A nanobody against nucleoid-associated protein G3M56_009960

The surface that this nanobody covered on the bacterial nucleoid-associated protein G3M56_009960 had three parts: a glycine-rich turn, a largely polar loop, and a helix with hydrophobic side chains set among acidic ones. All structures and binding effects here were model predictions, and experiments might show otherwise.

Target sequence: MNIAKMMKQAQQMQKQMGEMQEKLAAEQVEASVGGGKVTVTATGGGDVVAIKIDKSVVDPEDTEFLEDLILSGVQAAISKGRERAEGEMKKITGGMGLPGMGF

Starting nanobody: QVQLVESGGGLVQAGGSLRLSCAASGFTSSIILRRWYRQAPGKEREWVAAIFWEGGETYYADSVKGRFTISRDNAKNTVYLQMNSLKPEDTAVYYCNVLLEDDDGRPVSYWGQGTQVTVSA

This is the structural model for those sequences.
């Protein structure tokens, strides 16, 4: 087995993983809560980029509940984006995690 | 005419349990969610729990998570608040609330008269 060849392949795999991680971190997903009354869009990297709120749950006398509902949507969207990015990376590695790669 | 009637309040020792009920009548449509609030003497009214009518999703204020459970019985048009592990800090008048959707898709809410819960040390 050629050690220099193995090291070159490992370096190229590391570069490809880094490029894919950046791409997946930018890709968007949506999550909905409250029966669809709040929809949040987030990236795989955890950035929240959009929130949509149905006016039927916008009650000026109940901002505490609305805040909790929105927070739930944000957490769901961030979690979904992370799970999607991890799942796509797992497909690229063949479902066989490499020690120390963080997938 | 929408009417909400709370019941089940009372005096209970710390660590005890109560179940509140809120029976509703007089509305026909478009229930978005049912909520519980409470107001202690000298304090602002605070939200406690909510349940979405469609799908049954539930939400809780941090102060009651793990101790209180909101539930519903659609056949009786009634929501419940099961309150476990009660603390003196839970002493308040508890109000139920319904959030309806009007013809324009806007929220309209209605309140009950309240039921007193007192938790003694």
């Amino acid at each position: 087995m050629n050690i220099a060849k193995m090291m070159k392949q490992a370096q190229q795999m590391q570069k490809q993983m880094g490029e894919m991680q950046e791409k997946l971190a930018a890709e968007q997903v949506e999550a909905s809560v409250g029966g669809g009354k709040v929809t949040v869009t987030a990236t795989g990297g955890g950035d929240v980029v959009a929130i949509k709120i149905d006016k039927s749950v916008v009650d000026p006398e109940d901002t505490e509940f609305l805040e909790d509902l929105i927070l739930s949507g944000v957490q769901a969207a961030i979690s979904k984006g992370r799970e999607r990015a991890e799942g796509e990376m797992k497909k690229i590695t063949g479902g066989m995690g490499l020690p120390g790669m963080g997938f | 005419q929408v009417q909400l009637v709370e019941s089940g309040g009372g005096l209970v020792q710390a660590g005890g349990s109560l179940r509140l009920s809120c029976a509703a009548s007089g509305f026909t449509s478009s229930i978005i969610l049912r909520r519980w609030y409470r107001q202690a003497p000298g304090k602002e009214r605070e939200w406690v729990a909510a349940i979405f009518w469609e799908g049954g999703e539930t939400y809780y204020a941090d102060s009651v998570k793990g101790r209180f459970t909101i539930s519903r019985d659609n056949a009786k048009n009634t929501v419940y608040l099961q309150m476990n592990s009660l603390k003196p800090e839970d002493t308040a008048v508890y109000y139920c609330n319904v959030l309806l959707e009007d013809d324009d898709g806007r929220p309209v809410s209605y309140w009950g008269q309240g039921t007193q819960v007192t938790v003694s040390a």

Numbering runs sequentially along each chain, with no antibody scheme, and residues belong to the nanobody unless marked as the target's. In the starting model, L33, W47, A50, F52 and Y59 gathered around target F65 on the helix. CDR2 reached the turn at target G34, R35 and Y37 engaged target D62, and CDR3 lay along the loop around target S56. Each candidate was made from the working design, meaning the best one so far.

1. The predicted effect of W53E in CDR2 and S109N in CDR3 on binding, judged against the starting nanobody, was an improvement. Position 53 had no steady contact before or after, and position 109 only grazed target D59, so direct contacts did not explain the gain. Elsewhere, E57 gained a hydrogen bond to the backbone of target G35, while R35 lost its salt bridge to target D59 and settled against target F65. Both edits were carried forward.

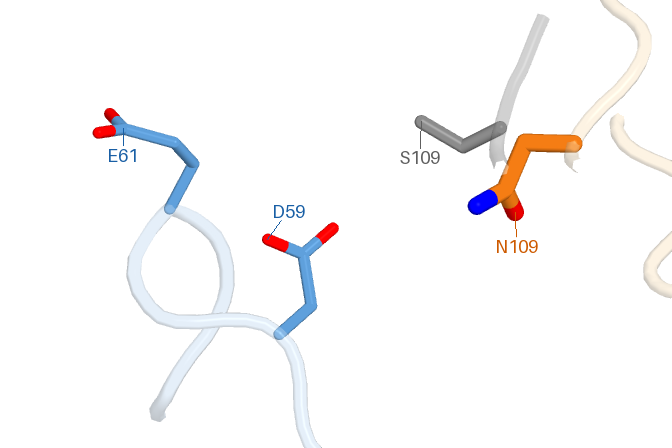
S109N is shown near target D59 and E61, with the old side chain in gray, the new one in orange and target residues in blue. Only one of the repeated predictions is pictured each time, with dashes for its possible hydrogen bonds; the text counts only contacts that most of the models share.

2. The computed consequence of E101H and P107L, both in CDR3, was greatly weakened binding. E101 had lightly touched target K37, and P107 had rested on target S56. The candidate could not be placed reliably on the target. Losing proline's rigidity or an acid near a lysine may have unsettled CDR3, and neither edit was kept.

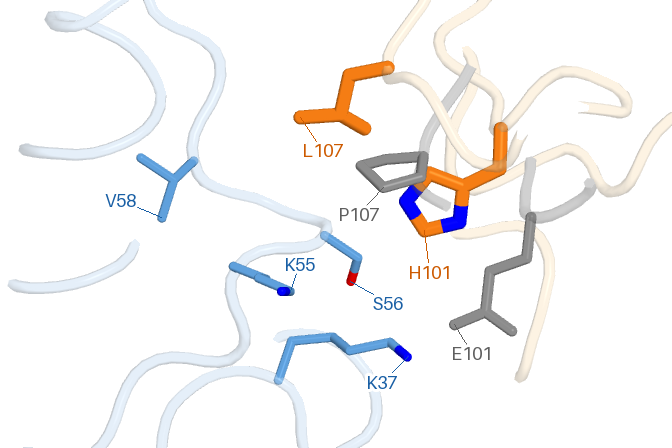
P107L and E101H are shown with target K37, K55, S56 and V58.

3. After F52L and E54D in CDR2, binding was expected to be much reduced, and the pair was dropped. F52 had bridged the turn and helix by lying against target G34, F65 and L69, whereas E54 only brushed target G35. No dependable pose emerged. Leucine may have filled that space less well than a broad aromatic ring, though the two edits were not separated.

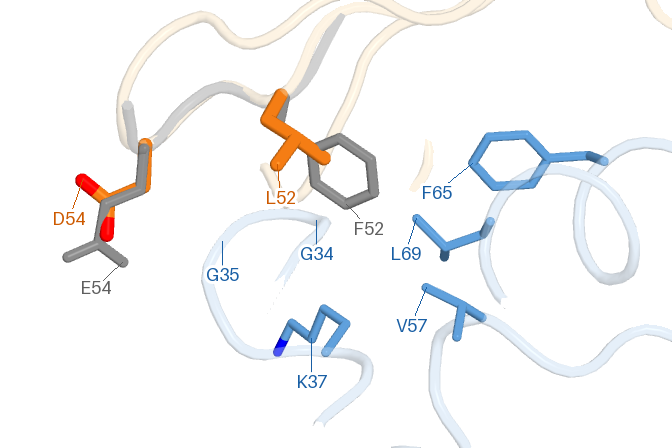
F52L and E54D are laid onto the earlier design's pose, near target G34, G35, F65 and L69.

4. Judged against the working design, the modelled effect of E57R and Y59D in CDR2 was a large reduction in binding. Both original residues had hydrogen-bonded to the backbone of the target's turn, with E57 also touching target V33 and Y59 covering target L69 and S72. The new pose was uncertain. Plausibly, arginine fitted the turn poorly, or aspartate was unwelcome beside a leucine on an acidic helix. The working design stood.

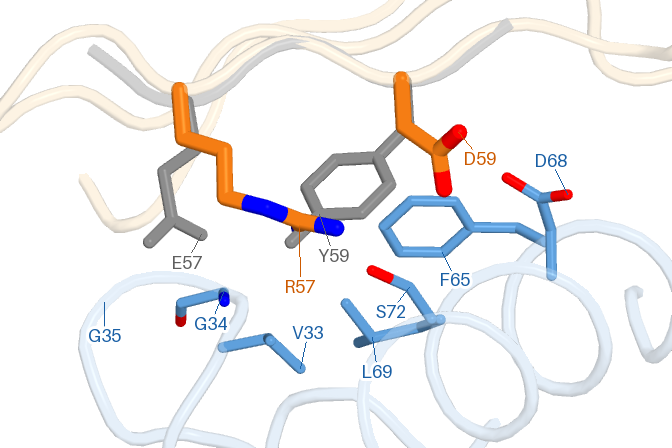
Y59D and E57R are overlaid on the earlier design's pose, with target V33, G34, G35, D68, L69 and S72.

5. A50Y and Y59I in CDR2 resulted in sharply weakened predicted binding, and the candidate was discarded. A50 had sat directly against target F65, and Y59 had linked the turn to the helix. With no trustworthy pose, the cause could only be inferred: tyrosine may have been too large for a space that suited alanine's methyl group.

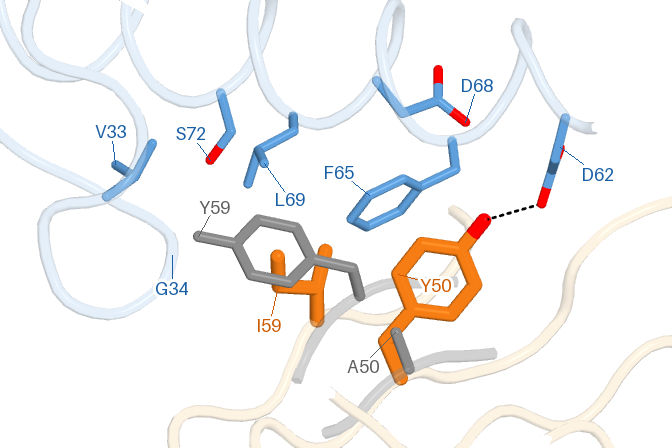
Y59I and A50Y are shown with target G34, D62, F65, L69 and S72.

6. Predicted binding after Y59E in CDR2 and P107Y in CDR3 was reduced. E59 still touched target L69 and hydrogen-bonded to target S72, but it lost the bond to target G34 and brought negative charge close to target D68. Y107 lay against target K55 and S56. Charge repulsion or the loss of proline may have outweighed the new contacts, and neither edit was retained.

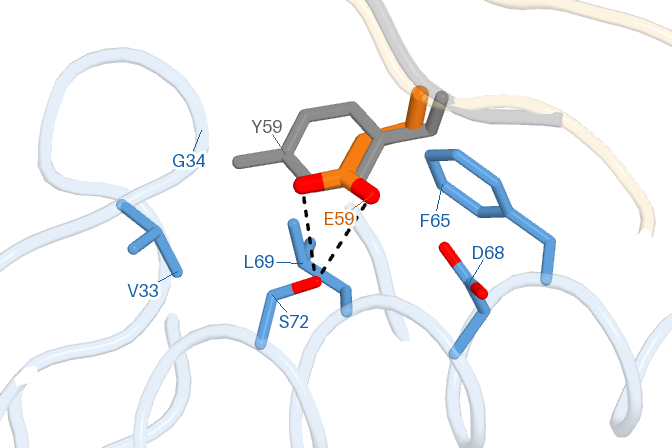
Y59E is shown among target G34, F65, D68, L69 and S72.

7. The computed effect of S29F in CDR1 and L100R in CDR3 was an improvement in binding. Neither position held a steady contact in either form. However, neighbouring E101 gained a salt bridge to target K37, along with a hydrogen bond and packing at target S56, while E57 lost its bond to target G35. The benefit may therefore have been indirect, through loop shape. Both edits joined the working design.

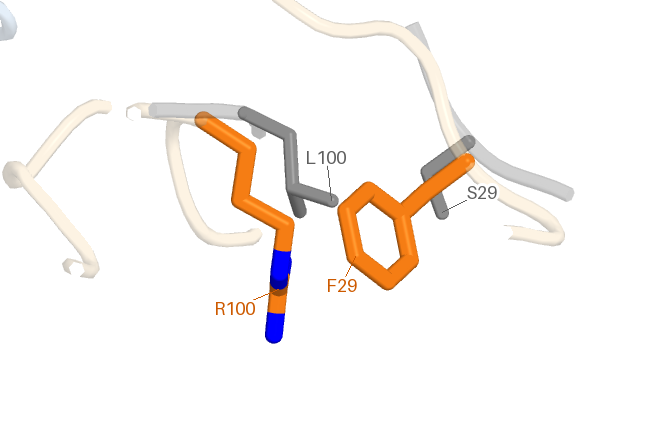
S29F and L100R are shown, with no target residue close enough to draw.

8. The expected consequence of I32R in CDR1 and E57D in CDR2 was far weaker binding. I32 had leaned on target K37, and E57 had reached target V33 and the backbone of target G34. The model found no convincing placement. Arginine may have repelled the lysine, or the shorter aspartate may have fallen short of the turn. The pair was set aside.

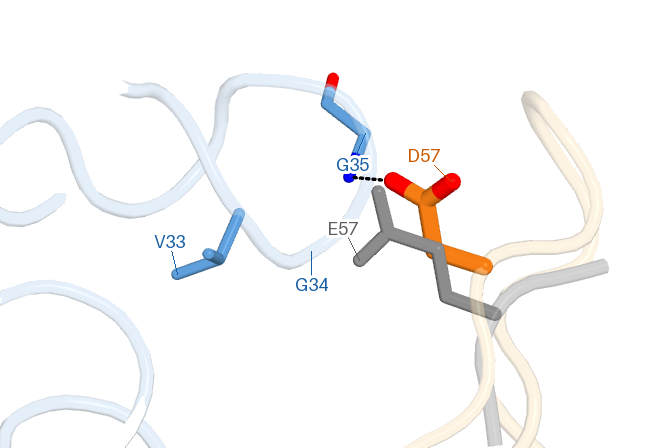
E57D is shown beside target V33, G34 and G35.

9. Modelled binding after A50I in CDR2 and N109E in CDR3 fell steeply, so the working design was unchanged. A50 had touched target F65, and N109 by now donated a hydrogen bond to target D59. The new contacts could not be established, but either edit offered a possible cause: branched isoleucine could crowd the phenylalanine, and glutamate would set one acid against another.

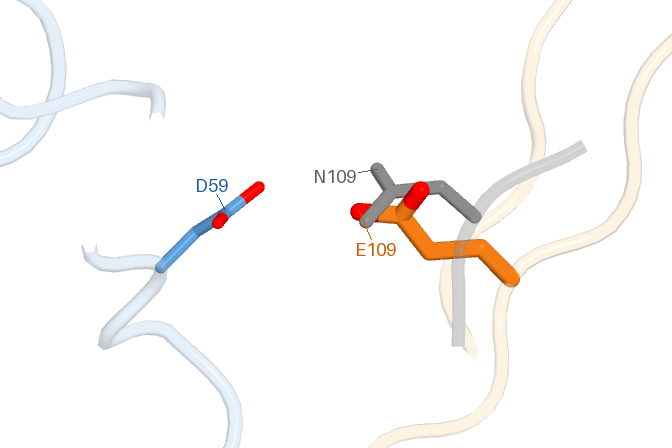
N109E is shown with target D59.

10. Against the working design, the predicted effect of L33A in CDR1 and Y59I in CDR2 was improved binding. A33 gave up leucine's contact with target F65. I59 lost tyrosine's hydrogen bond to the turn but nestled against target F65 and L69, a good chemical match for its hydrophobic side chain. W47 also gained a hydrogen bond to target D68, and P107 a contact with target D59. Both edits were kept, with the credit unresolved. Since candidate 5 also carried Y59I, A50Y became the likelier cause of that loss.

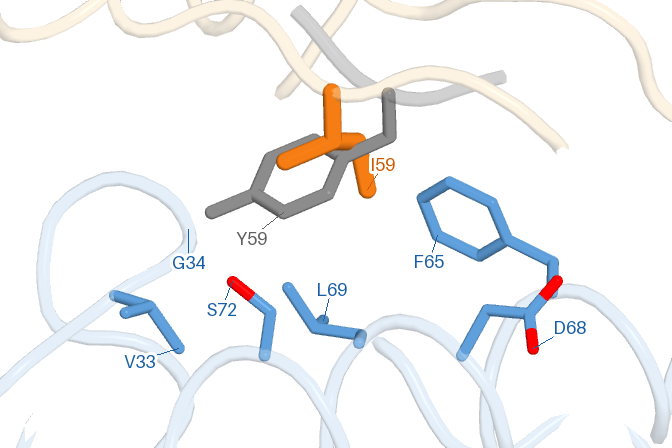
Y59I is shown with target G34, F65, D68, L69 and S72.

11. The computed consequence of E101Q and R106S in CDR3 was roughly preserved binding. Q101 replaced the salt bridge to target K37 with a hydrogen bond, stayed against target S56, and no longer put a negative charge near target D54. These changes may have offset one another. Position 106 only skimmed target K55 and S56 in either form. With no clear gain, the edits were not adopted.

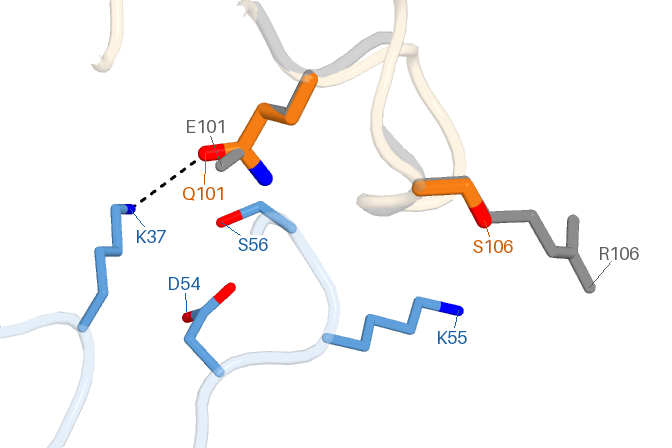
E101Q and R106S are shown with target K37, D54, K55 and S56.

12. After L99E and G105R in CDR3, predicted binding was greatly reduced, and both edits were rejected. R105 formed a salt bridge with target D54, but glycine's backbone-to-backbone hydrogen bond with target S56 disappeared. Contacts of E101 with target S56 and of I59 with target F65 also diminished. Position 99 remained at the fringe of target S56 and V57. Glycine may have allowed a backbone shape that arginine could not, or a charge at 99 may have disturbed the loop.

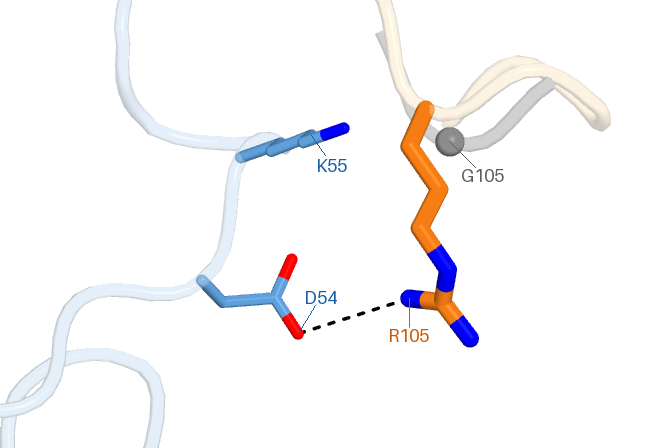
G105R is shown near target D54 and K55.

13. The modelled effect of L99T and P107Y in CDR3 was a large loss of binding, with no reliable pose. L99 had made little contact, while P107 had fitted along target S56, V58 and D59. Both candidates carrying P107Y lost ground, which suggested a role for proline, although L99 could also have supported the loop from within. Neither edit was carried forward.

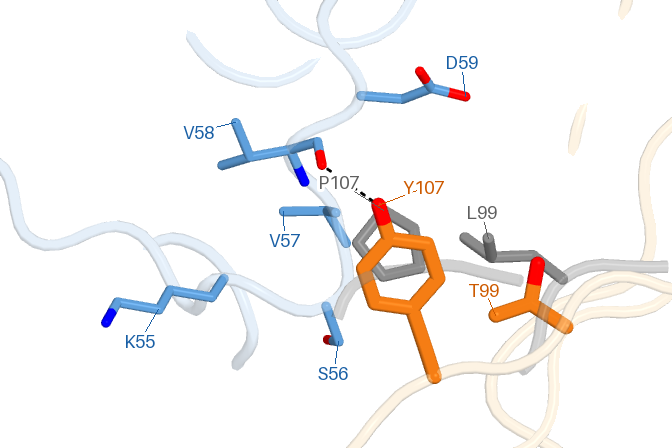
P107Y and L99T are shown along target K55, S56, V57, V58 and D59.

14. F52D in CDR2 and N109T in CDR3 led to much weaker predicted binding and were discarded. The edits removed the ring that lay on target G34, F65 and L69, and the amide that bonded to target D59. The resulting placement was uncertain. A small, charged aspartate was probably a poor substitute on that hydrophobic patch, though threonine may have contributed.

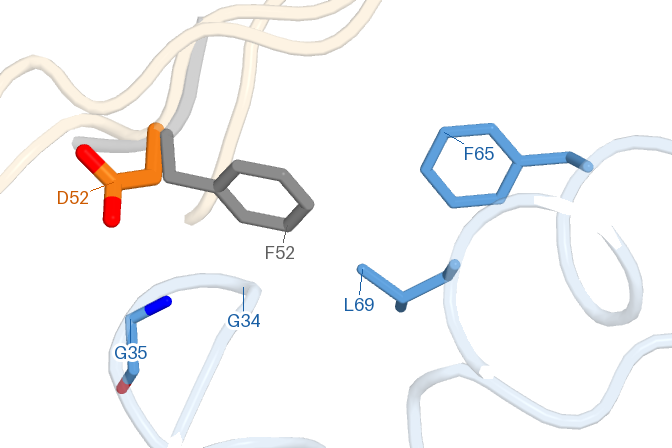
F52D is laid onto the earlier design's pose, with target G34, G35, F65 and L69.

15. Computed binding after R35L in CDR1 and F52P in CDR2 was far lower, leaving the working design in place. R35 had paired with target D62 and, like F52, pressed against target F65. No credible pose remained. Leucine could not supply the salt bridge, and proline may have distorted the backbone as well as removing the aromatic surface.

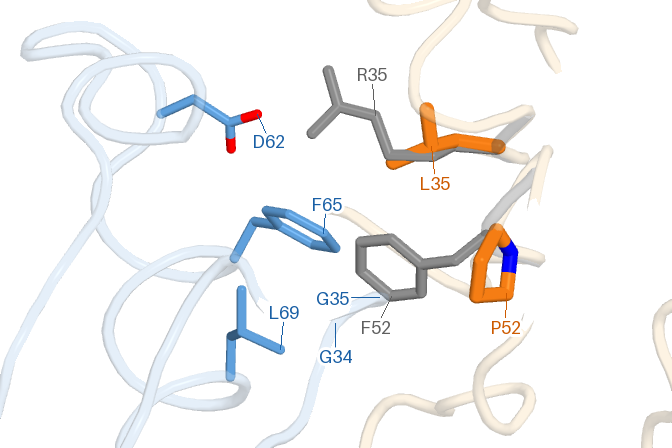
F52P and R35L are overlaid on the earlier design's pose, near target G34, D62, F65 and L69.

16. The predicted effect of E101R and P107N in CDR3, judged against the working design, was a large reduction in binding. R101 lost the salt bridge to target K37 and bonded to the backbone of target K55, while N107 bonded to that of target V58. Meanwhile, hydrogen bonds vanished between D104 and target K55, G105 and target S56, and N109 and target D59. The new bonds apparently came at the cost of the wider CDR3 fit, and the edits were not kept.

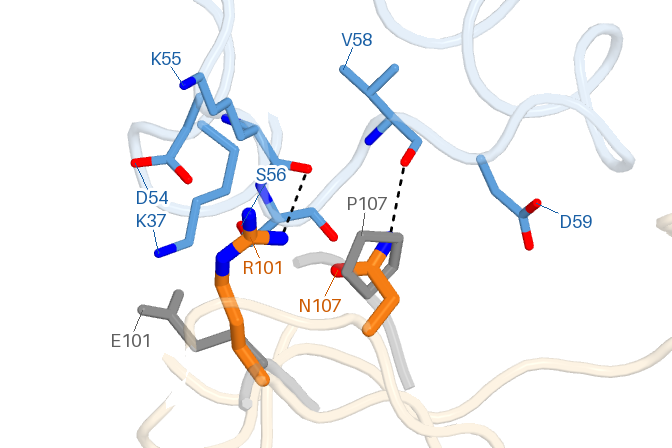
P107N and E101R are shown with target K37, K55, S56, V58 and D59.

The best design overall was candidate 10, which carried S29F, L33A, W53E, Y59I, L100R and S109N. It was predicted to bind far better than the start, with moderate confidence in its modelled interface.

Final nanobody: QVQLVESGGGLVQAGGSLRLSCAASGFTFSIIARRWYRQAPGKEREWVAAIFEEGGETIYADSVKGRFTISRDNAKNTVYLQMNSLKPEDTAVYYCNVLREDDDGRPVNYWGQGTQVTVSA

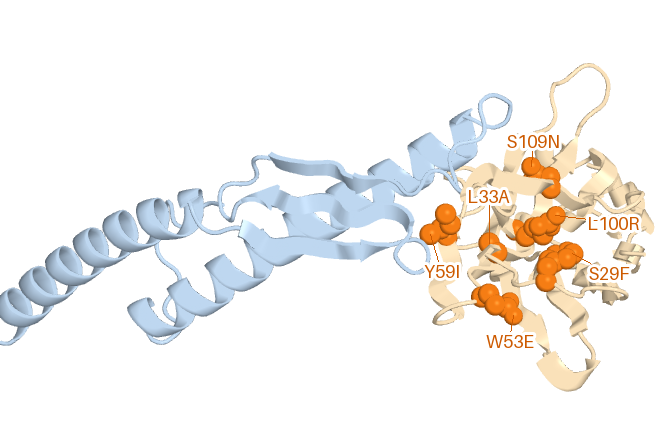
The whole final complex is shown with the target in pale blue, the nanobody in pale orange and side chains that differ from the start as orange spheres.

On this target, the predictions favored a close hydrophobic fit around target F65 and L69: aromatic W47 and F52, a small A50, and isoleucine at 59 together with alanine at 33. Around that core, they favored R35 and Y37 as partners for target D62, glutamate at 57 to reach the turn's backbone, glutamate or glutamine at 101 for target K37, and asparagine at 109 for target D59. G105 and P107 appeared to hold CDR3 along the loop at target S56. The predictions argued against bulk at 50, acids at 59 or 109, and replacing F52, G105 or P107, even where a new polar contact was on offer. Because every edit came in a pair, these single-position preferences remained inferences.